The target is a DUF6894 domain-containing protein from an unclassified Bradyrhizobium.

Target sequence: MTRYFFNVGGIRPFQDTLGEELFDDNAAWQAALDIARHIVASLRPGEGCRLEVMSAGRLIHSIEMTTKPSHAPALVDCDTNLASLR

Starting antibody Fv, numbered sequentially along each chain: VH: QVQLQQSGPRLVRPSQTLSLTCAISGDSIDSPLHSQSWIRQSPSRGLEWLGRTLPIAFGINDYAVSVKSRITVNPDTSRNQFTLQLNSVTPEDTALYYCARMRLISRLLDEDKDYWGQGTLVTVSS VL: QSALTQPASVSGSPGQSITISCTGTSSDVGDDDYFSWYQQHPDKAPKVLLYEDNKRVSGVSSRFSGSKSGNTASLTISGLQAEDQADYHCSSGTYGFPGVFGGGTKLTVL

A model of the two together, with the target as the first chain:
Amino acid sequence: MTRYFFNVGGIRPFQDTLGEELFDDNAAWQAALDIARHIVASLRPGEGCRLEVMSAGRLIHSIEMTTKPSHAPALVDCDTNLASLR
Amino acid sequence: QVQLQQSGPRLVRPSQTLSLTCAISGDSIDSPLHSQSWIRQSPSRGLEWLGRTLPIAFGINDYAVSVKSRITVNPDTSRNQFTLQLNSVTPEDTALYYCARMRLISRLLDEDKDYWGQGTLVTVSS
Amino acid sequence: QSALTQPASVSGSPGQSITISCTGTSSDVGDDDYFSWYQQHPDKAPKVLLYEDNKRVSGVSSRFSGSKSGNTASLTISGLQAEDQADYHCSSGTYGFPGVFGGGTKLTVL
């Protein structure tokens, strides 16, 4: 069991001051993936952030999450009038 | 040992705002692997998830479509608690309200526990 | 959108097996959604029994089992006992939090 800290940088910064006891670095990676799925679900187009997993002051894992204005939104924007949806 | 303690009024008049508070002891509201939710129960609709906070994806709360226009869930990390505000209530909002803390499911975690407050029966009536 | 559909009540005798169904539409159940099952005794909060369709929470009897086929989840209780008399709720959602609950099923043990 090792203590891991999950920090988020970018548009919505979060510093994990408590951490979680996890079995090993692979368990920390799986937890990071689960967390990233929740973060990605909350991002708006054009937003991005970075999840960093730390242990004993060292960076263990990093996940970069980016969104782009999709190519489809430009065409769908005209089609659906996305300016009126904001 | 994790415990959730609810507080708030039991009677609210129609058109007013229902406000409830849930205080967490034994763990931090900021734990990255947990979410905090409000769930209500009524005879006509059963259990109904209303809204939640997700600390690590913070700033944006997730709300049920049926109440999205009237609900706010606010974490207060300094007091280790979170609140429910439900505006413009009607008698249909009469229910037993629970706060709950739920572990995010992970393939590598071997125990999944949920923690619930004691419940607050809120009556919306003139 | 639509709630998950459960039977309003089921009954069985001690020692029997019973199954409670929980059905959503394809629009109510996402491709990645998991089903969970909650047990609720009178005057108590619900507690989770099963998560990720068929995984038992630690300490839950092996008499409780779950399965999923398409949009339908099933909770099976074998060797029915008097203390199993309770309300049972299904839910679906993603990765550790419910999004939709069923209407609940009252189990009566005769």
């Amino acid at each position: 069991m090792t203590r891991y800290f999950f920090n988020v940088g970018g548009i919505r910064p979060f510093q994990d001051t408590l951490g979680e006891e996890l079995f090993d670095d692979n368990a920390a990676w799986q937890a990071a993936l689960d967390i990233a799925r929740h973060i990605v679900a909350s991002l708006r187009p054009g937003e991005g952030c970075r999840l960093e997993v730390m242990s004993a002051g060292r960076l263990i894992h990093s996940i970069e999450m980016t969104t782009k204005p999709s190519h489809a939104p430009a065409l769908v924007d005209c089609d659906t009038n996305l300016a009126s949806l904001r | 040992q994790v415990q959730l303690q609810q507080s708030g009024p039991r009677l609210v008049r129609p058109s007013q705002t229902l406000s409830l508070t849930c205080a967490i002891s034994g763990d931090s509201i900021d734990s990255p692997l947990h979410s905090q939710s409000w769930i209500r129960q009524s005879p006509s609709r059963g259990l109904e998830w209303l809204g939640r906070t997700l600390p690590i994806a913070f700033g944006i709360n997730d709300y049920a479509v049926s109440v999205k226009s009237r609900i706010t869930v606010n974490p207060d990390t300094s007091r280790n608690q979170f609140t429910l505000q439900l505006n413009s209530v009607t008698p249909e909002d009469t229910a037993l309200y629970y706060c709950a803390r739920m572990r995010l499911i992970s393939r590598l975690l071997d125990e999944d526990k949920d923690y619930w407050g004691q419940g607050t029966l809120v009556t919306v009536s003139s | 959108q639509s709630a998950l559909t459960q039977p309003a009540s089921v009954s069985g005798s001690p020692g029997q097996s019973i199954t409670i169904s929980c059905t959503g539409t394809s629009s109510d159940v996402g491709d990645d959604d998991y089903f969970s099952w909650y047990q609720q005794h009178p005057d108590k909060a619900p507690k989770v029994l099963l998560y990720e369709d068929n995984k038992r929470v630690s300490g839950v009897s092996s008499r409780f089992s779950g399965s999923k086929s398409g949009n339908t989840a099933s909770l099976t209780i074998s060797g029915l006992q008097a203390e199993d008399q309770a309300d049972y709720h299904c839910s679906s959602g993603t990765y550790g939090f419910p999004g939709v609950f069923g209407g609940g099923t009252k189990l009566t043990v005769l």

All structures here are predictions, and the binding outcomes were computed from them rather than measured.

## Round 1: CDR-H3 and CDR-L3

For the binder carrying heavy Arg107Asp + light Phe97Gln, predicted association was disfavored relative to the starting design, which stayed the incumbent. The edits reversed a charge and removed an aromatic ring, but neither design had a reliable placement on the target, so no contact explained the decline.

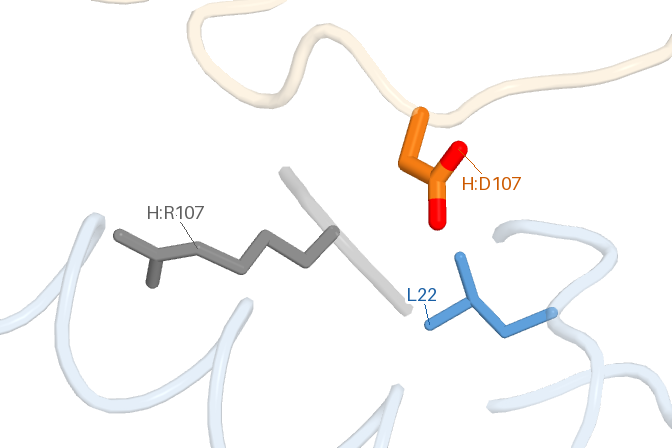
Heavy Arg107Asp near target Leu22, with the old binder overlaid on the new pose, the old side chain gray, the new orange and target residues blue. Dashes in these pictures mark polar contacts in a single prediction; the text goes by what most predictions agree on, which may be fewer bonds.

## Round 2: CDR-H2

With heavy Ile56Gln + Phe58Pro installed, the design was predicted to be an inferior binder. Two large hydrophobic residues gave way to an amide and a backbone-restricting proline, and the binding mode remained unresolved.

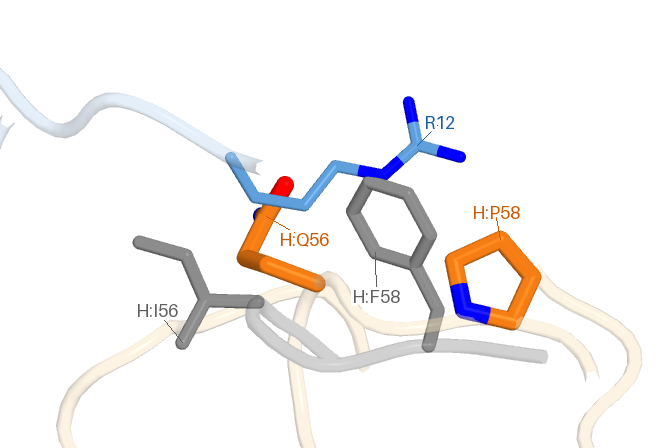
Heavy Ile56Gln + Phe58Pro, overlaid near target Arg12.

## Round 3: CDR-H1, CDR-H3 and CDR-L3

After heavy Ser31Gly + heavy Leu108Phe + light Tyr95Ala, the design was expected to bind about as before, and the incumbent stayed. This variant could be placed, but light Ala95 only grazed target Asp34 and neither heavy edit made a consistent contact.

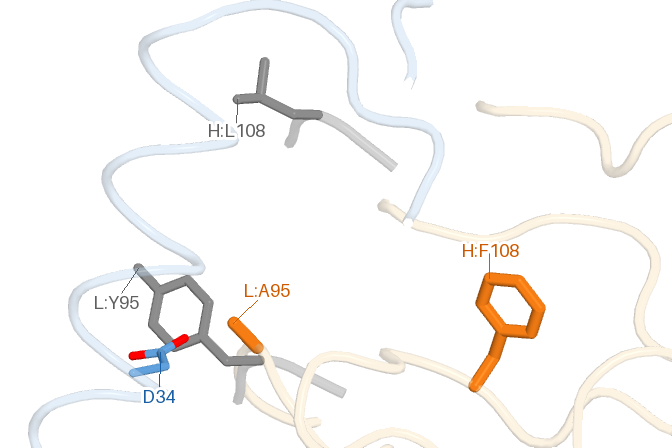
Heavy Leu108Phe + light Tyr95Ala, overlaid with target Asp34 shown.

## Round 4: CDR-H1 and CDR-H2

Heavy Ser31Tyr + Leu54Lys + Ile56Val made modelled association less favorable than the incumbent's. Adding a ring and a positive charge while shortening position 56 produced no dependable pose to interpret.

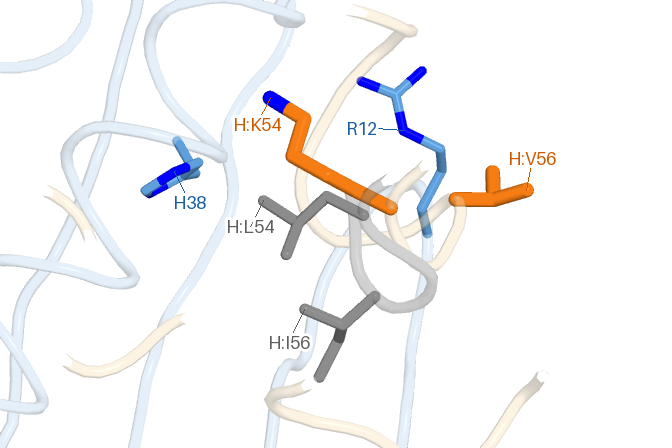
Heavy Leu54Lys + Ile56Val, overlaid near target Arg12 and His38.

## Round 5: Heavy 33, 56 and 58

With heavy Leu33Tyr + Ile56Met + Phe58Glu, the prediction was for a poorer binder. Positions 33 and 58 became more polar, but docking stayed too uncertain to suggest a cause.

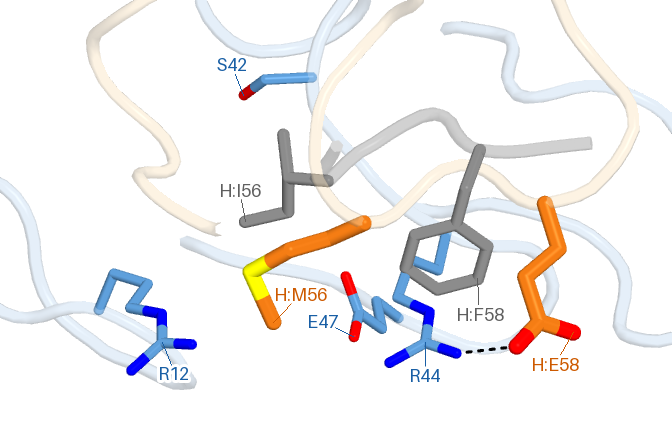
Heavy Ile56Met + Phe58Glu, overlaid near target Arg12, Ser42, Arg44 and Glu47.

## Round 6: Heavy 56, 58 and 106

After heavy Ile56Gln + Phe58Pro + Ser106Arg, the design was expected to bind more loosely than the incumbent. Adding a CDR-H3 arginine to the round 2 pair still left the pose unsettled.

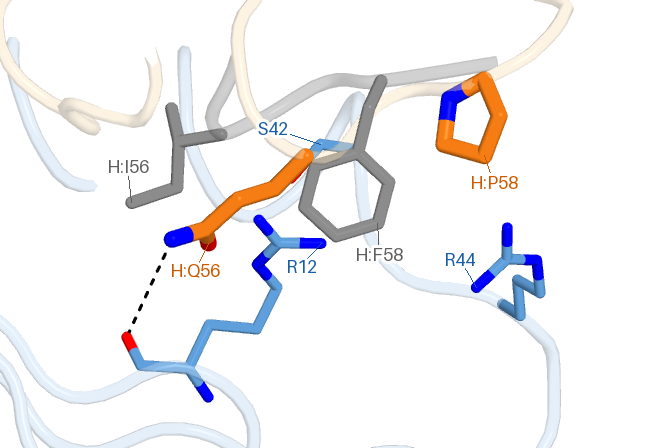
Heavy Ile56Gln + Phe58Pro, overlaid near target Arg12, Ser42 and Arg44.

## Round 7: Heavy 56, 57 and 106

For heavy Ile56Leu + Ala57Leu + Ser106Arg, computed association was on par with the incumbent, which stayed. The CDR-H2 edits preserved hydrophobic character, but no trustworthy contacts emerged.

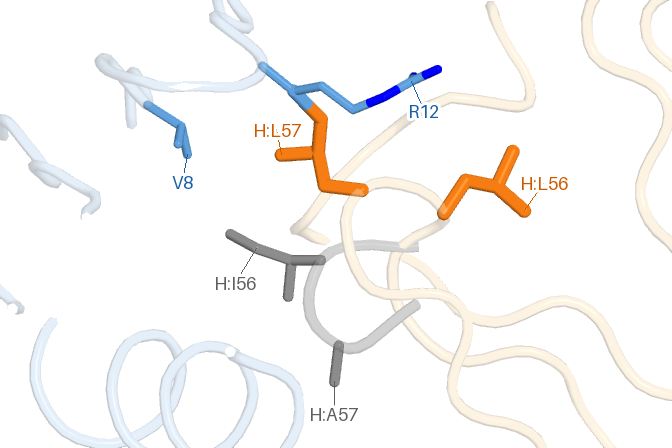
Heavy Ile56Leu + Ala57Leu, overlaid near target Val8 and Arg12.

## Round 8: CDR-H2, CDR-H3 and CDR-L3

With heavy Ala57Leu + heavy Leu108Tyr + light Thr94Ser installed, the binder was predicted to be roughly equivalent and was not kept. A pose emerged with heavy Leu57 against target Arg12 and Ile39, while the other edited residues found no regular partner.

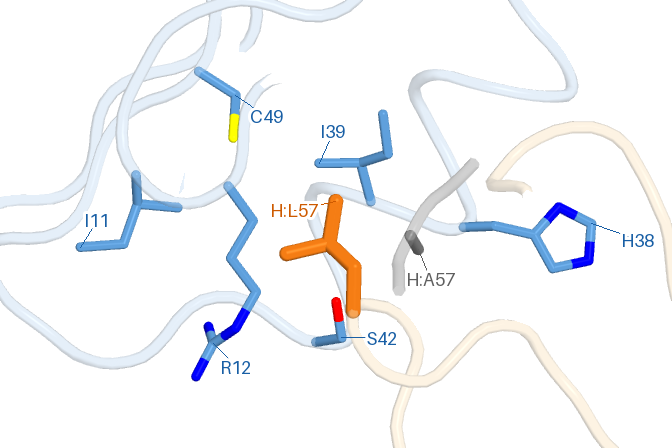
Heavy Ala57Leu near target Arg12, His38, Ile39 and Ser42.

## Round 9: Heavy 33, 56 and 57

After heavy Leu33Phe + Ile56Phe + Ala57Leu, expected binding was little changed, and the starting design remained the incumbent. Extra hydrophobic bulk at these positions did not establish a reliable binding mode.

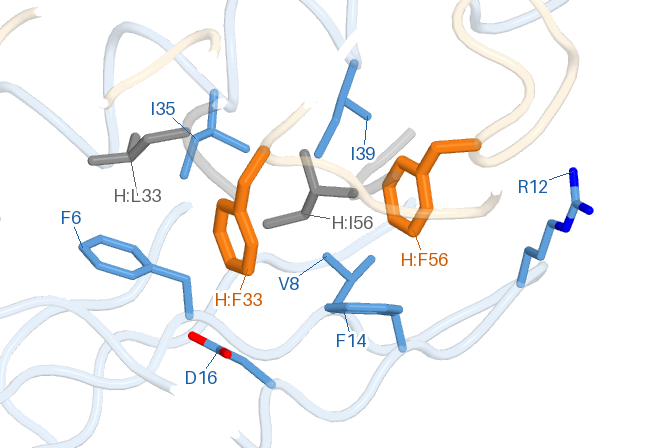
Heavy Leu33Phe + Ile56Phe near target Phe6, Phe14, Ile35 and Ile39.

## Round 10: Heavy 28 and 32

For the binder carrying heavy Ser28Phe + Pro32Val, predicted association was strongly favored, and it became the incumbent. Where the starting design had no defined footing, CDR-H1 now engaged the target. Heavy Phe28 lay against target Leu18. Heavy Val32 nestled among target Phe6, Phe14, Glu20 and Ile35, and its backbone hydrogen-bonded to that glutamate.

Proline lacks a backbone NH, so valine may have supplied a donor along with a branched side chain suited to this largely hydrophobic patch. Neither edit was tested alone, so the credit belonged to the pair.

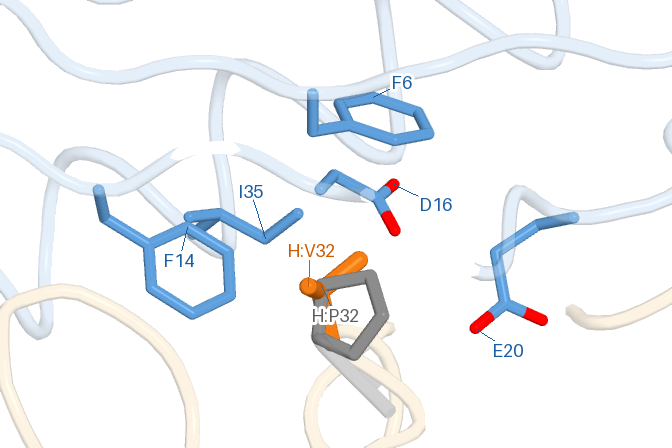
Heavy Pro32Val among target Phe6, Phe14, Asp16, Glu20 and Ile35.

## Round 11: Heavy 30, 56 and 57

With heavy Asp30Arg + Ile56Phe + Ala57Leu installed, the design was predicted to be a superior binder and became the incumbent. Heavy Phe56 kept isoleucine's contacts with target Phe14, Ile35 and Ile39, trading Val8 for the helix residue His38. Heavy Leu57 reached target Ile39, where alanine had made no lasting contact. Heavy Arg30 brushed target Thr17 and Leu18, much as aspartate had brushed Leu18.

Fuller coverage of the target helix was a plausible explanation. The same CDR-H2 pair had brought no gain in round 9, so any benefit may have required an anchored CDR-H1, though the accompanying edit also differed.

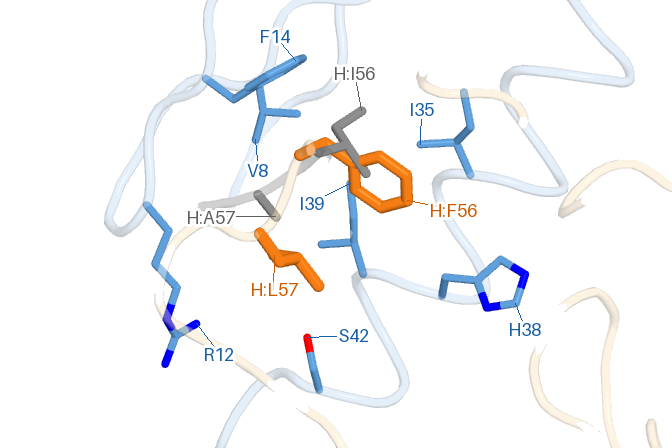
Heavy Ile56Phe + Ala57Leu near target Phe14, Ile35, His38 and Ile39.

## Round 12: Heavy 31, 56 and 109

After heavy Ser31Val + Phe56Ile + Leu109Asn, the design was expected to bind far more loosely and was dropped. Heavy Val31 contacted target Phe14 but lacked the hydroxyl for serine's hydrogen bond to target Glu20. Heavy Ile56 regained target Val8 while losing His38 and Ile39, and heavy Asn109 gave up a marginal contact with target Leu22.

Hydrogen bonds from the heavy Val32 backbone to target Glu20 and from heavy Ser106 to target Asp34 also disappeared. Lost polar anchoring and reduced helix coverage could both have contributed.

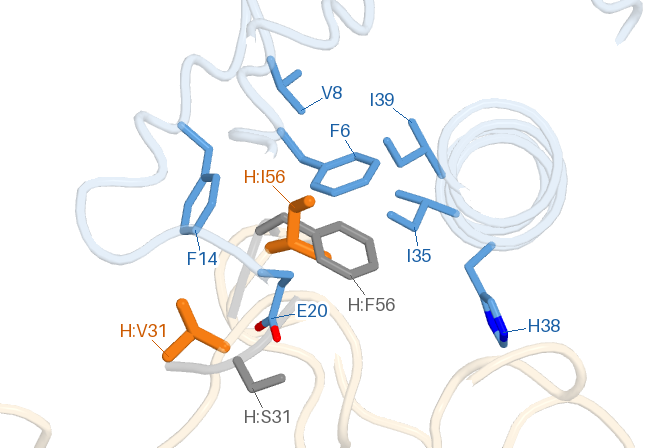
Heavy Ser31Val + Phe56Ile near target Val8, Phe14, Glu20, His38 and Ile39.

## Round 13: Heavy 31, 56 and 60

For heavy Ser31Ile + Phe56Val + Ile60Tyr, computed association was strongly disfavored relative to the incumbent. Heavy Ile31 only skimmed target Leu18 and Glu20, and neither heavy 31 nor 32 still hydrogen-bonded to that glutamate. The smaller heavy Val56 lost target His38, although heavy Leu54 picked it up.

Heavy Tyr60 kept target Arg12, added Arg44 and hydrogen-bonded to Glu47. These gains apparently could not offset the losses.

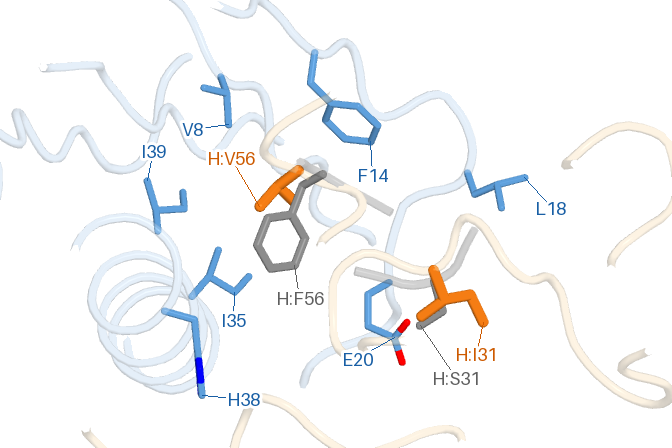
Heavy Ser31Ile + Phe56Val near target Phe14, Leu18, Glu20 and His38.

## Round 14: Heavy 55, 58 and 108

With heavy Pro55Ile + Phe58Pro + Leu108Phe, the prediction was for a better binder, which became the incumbent. Heavy Ile55 rested against target Phe14, which proline had only grazed. Heavy Phe108 reached target helix residues Gln30 and Ala31, where leucine had no stable contact. Heavy Pro58 replaced an unengaged ring and lightly touched target Pro13 and Phe14.

Elsewhere, heavy Arg30 gained a hydrogen bond to target Thr17, and heavy Leu54 met target His38. Broader packing with the Glu20 bonds preserved probably helped, though no edit was isolated.

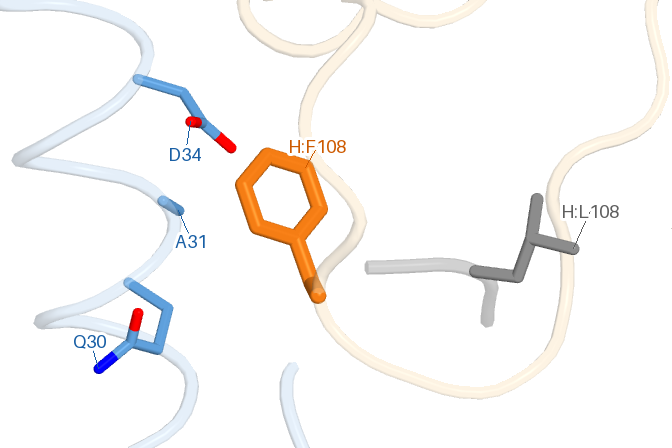
Heavy Leu108Phe, overlaid near target Gln30, Ala31 and Asp34.

## Round 15: Heavy 32, 56 and 104

After heavy Val32Thr + Phe56Leu + Leu104Asp, predicted binding was much looser, and the incumbent stayed. Heavy Thr32 kept the backbone bond to target Glu20 and added hydrogen bonds to Asp16 and Gly19, but left the target's Phe6, Phe14 and Ile35. Heavy Leu56 lost target His38 and Ile39, and heavy Asp104 also lost His38.

Heavy Phe28 came off target Leu18, and heavy Arg30 lost its bond to target Thr17. The new polar bonds, even with fresh packing by heavy Leu33 and Pro58, seemed a poor exchange for the original hydrophobic fit.

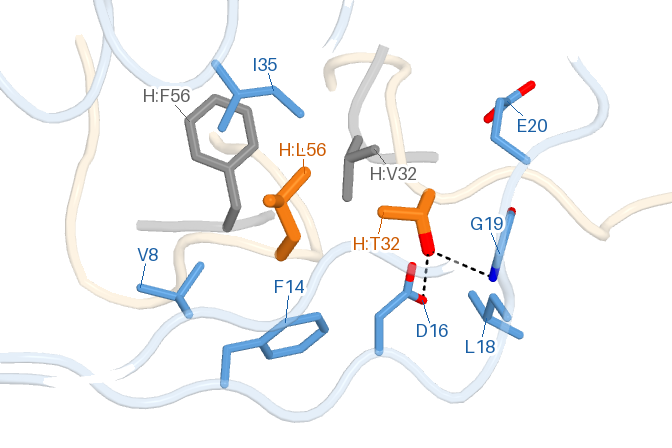
Heavy Val32Thr + Phe56Leu near target Phe14, Asp16, Gly19, Glu20 and Ile35.

## Round 16: Heavy 31, 33 and 108

For heavy Ser31Met + Leu33Glu + Phe108Glu, modelled association was far less favorable than the incumbent's. Heavy Met31 exchanged the hydrogen bond to target Glu20 for packing against target Phe14 and Asp16. Heavy Glu33 put a negative charge beside target Glu20, where leucine had been neutral, and heavy Glu108 lost target Gln30 and Ala31.

The pose shifted, heavy Arg30 and Val32 lost their hydrogen bonds, and Val32 left target Phe14. Charge repulsion plausibly compounded the missing contacts.

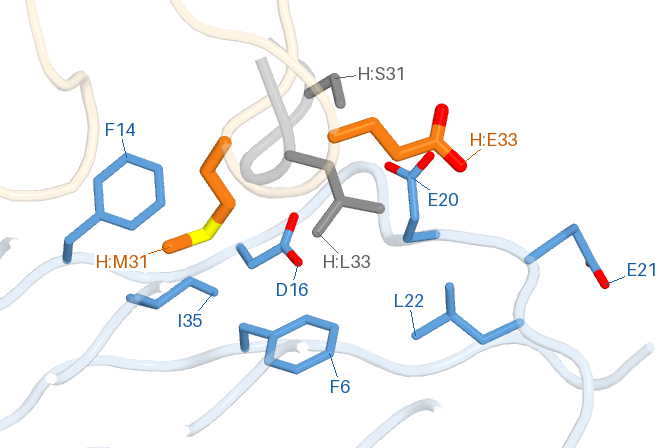
Heavy Ser31Met + Leu33Glu near target Phe14, Asp16 and Glu20.

## What the target favors

The round 14 design was the best overall, carrying the edits of rounds 10, 11 and 14. Its interface was confidently modelled, and its predicted binding was far better than the start's.

Final sequence: VH: QVQLQQSGPRLVRPSQTLSLTCAISGDFIRSVLHSQSWIRQSPSRGLEWLGRTLIFLPGINDYAVSVKSRITVNPDTSRNQFTLQLNSVTPEDTALYYCARMRLISRFLDEDKDYWGQGTLVTVSS VL: QSALTQPASVSGSPGQSITISCTGTSSDVGDDDYFSWYQQHPDKAPKVLLYEDNKRVSGVSSRFSGSKSGNTASLTISGLQAEDQADYHCSSGTYGFPGVFGGGTKLTVL

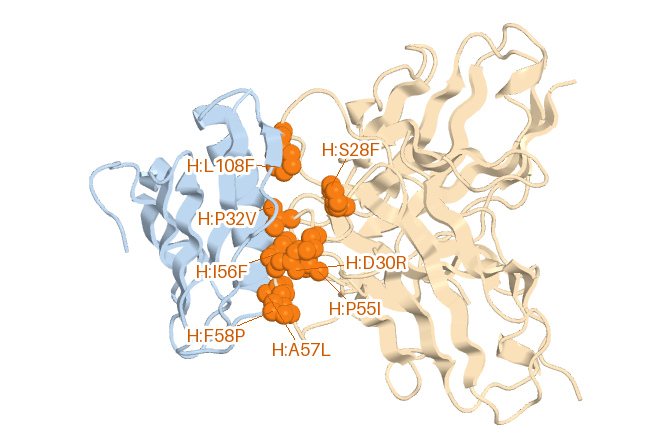
The final complex, with the target pale blue, the binder pale orange and side chains changed from the start as orange spheres.

The predictions favored a heavy-chain interface combining hydrophobic packing around target Phe14, Ile35 and Ile39 with hydrogen bonds to target Glu20. In CDR-H1, that meant a small hydroxyl at heavy 31, a compact nonpolar residue with a free backbone NH at 32, and Phe28 and Arg30 along the target's Thr17–Leu18 loop. In CDR-H2, it meant an aromatic ring at heavy 56 amid aliphatic residues at 54, 55 and 57. Heavy Leu104 and Phe108, light Tyr95 and a hydrogen bond from heavy Arg52 to target His38 extended coverage of the helix.

The predictions disfavored designs with hydrophobic replacements for heavy Ser31, threonine at heavy 32, smaller aliphatic replacements for heavy Phe56, or acids at heavy 33, 104 or 108. All these edits came in combinations, so each position's preference remained an inference.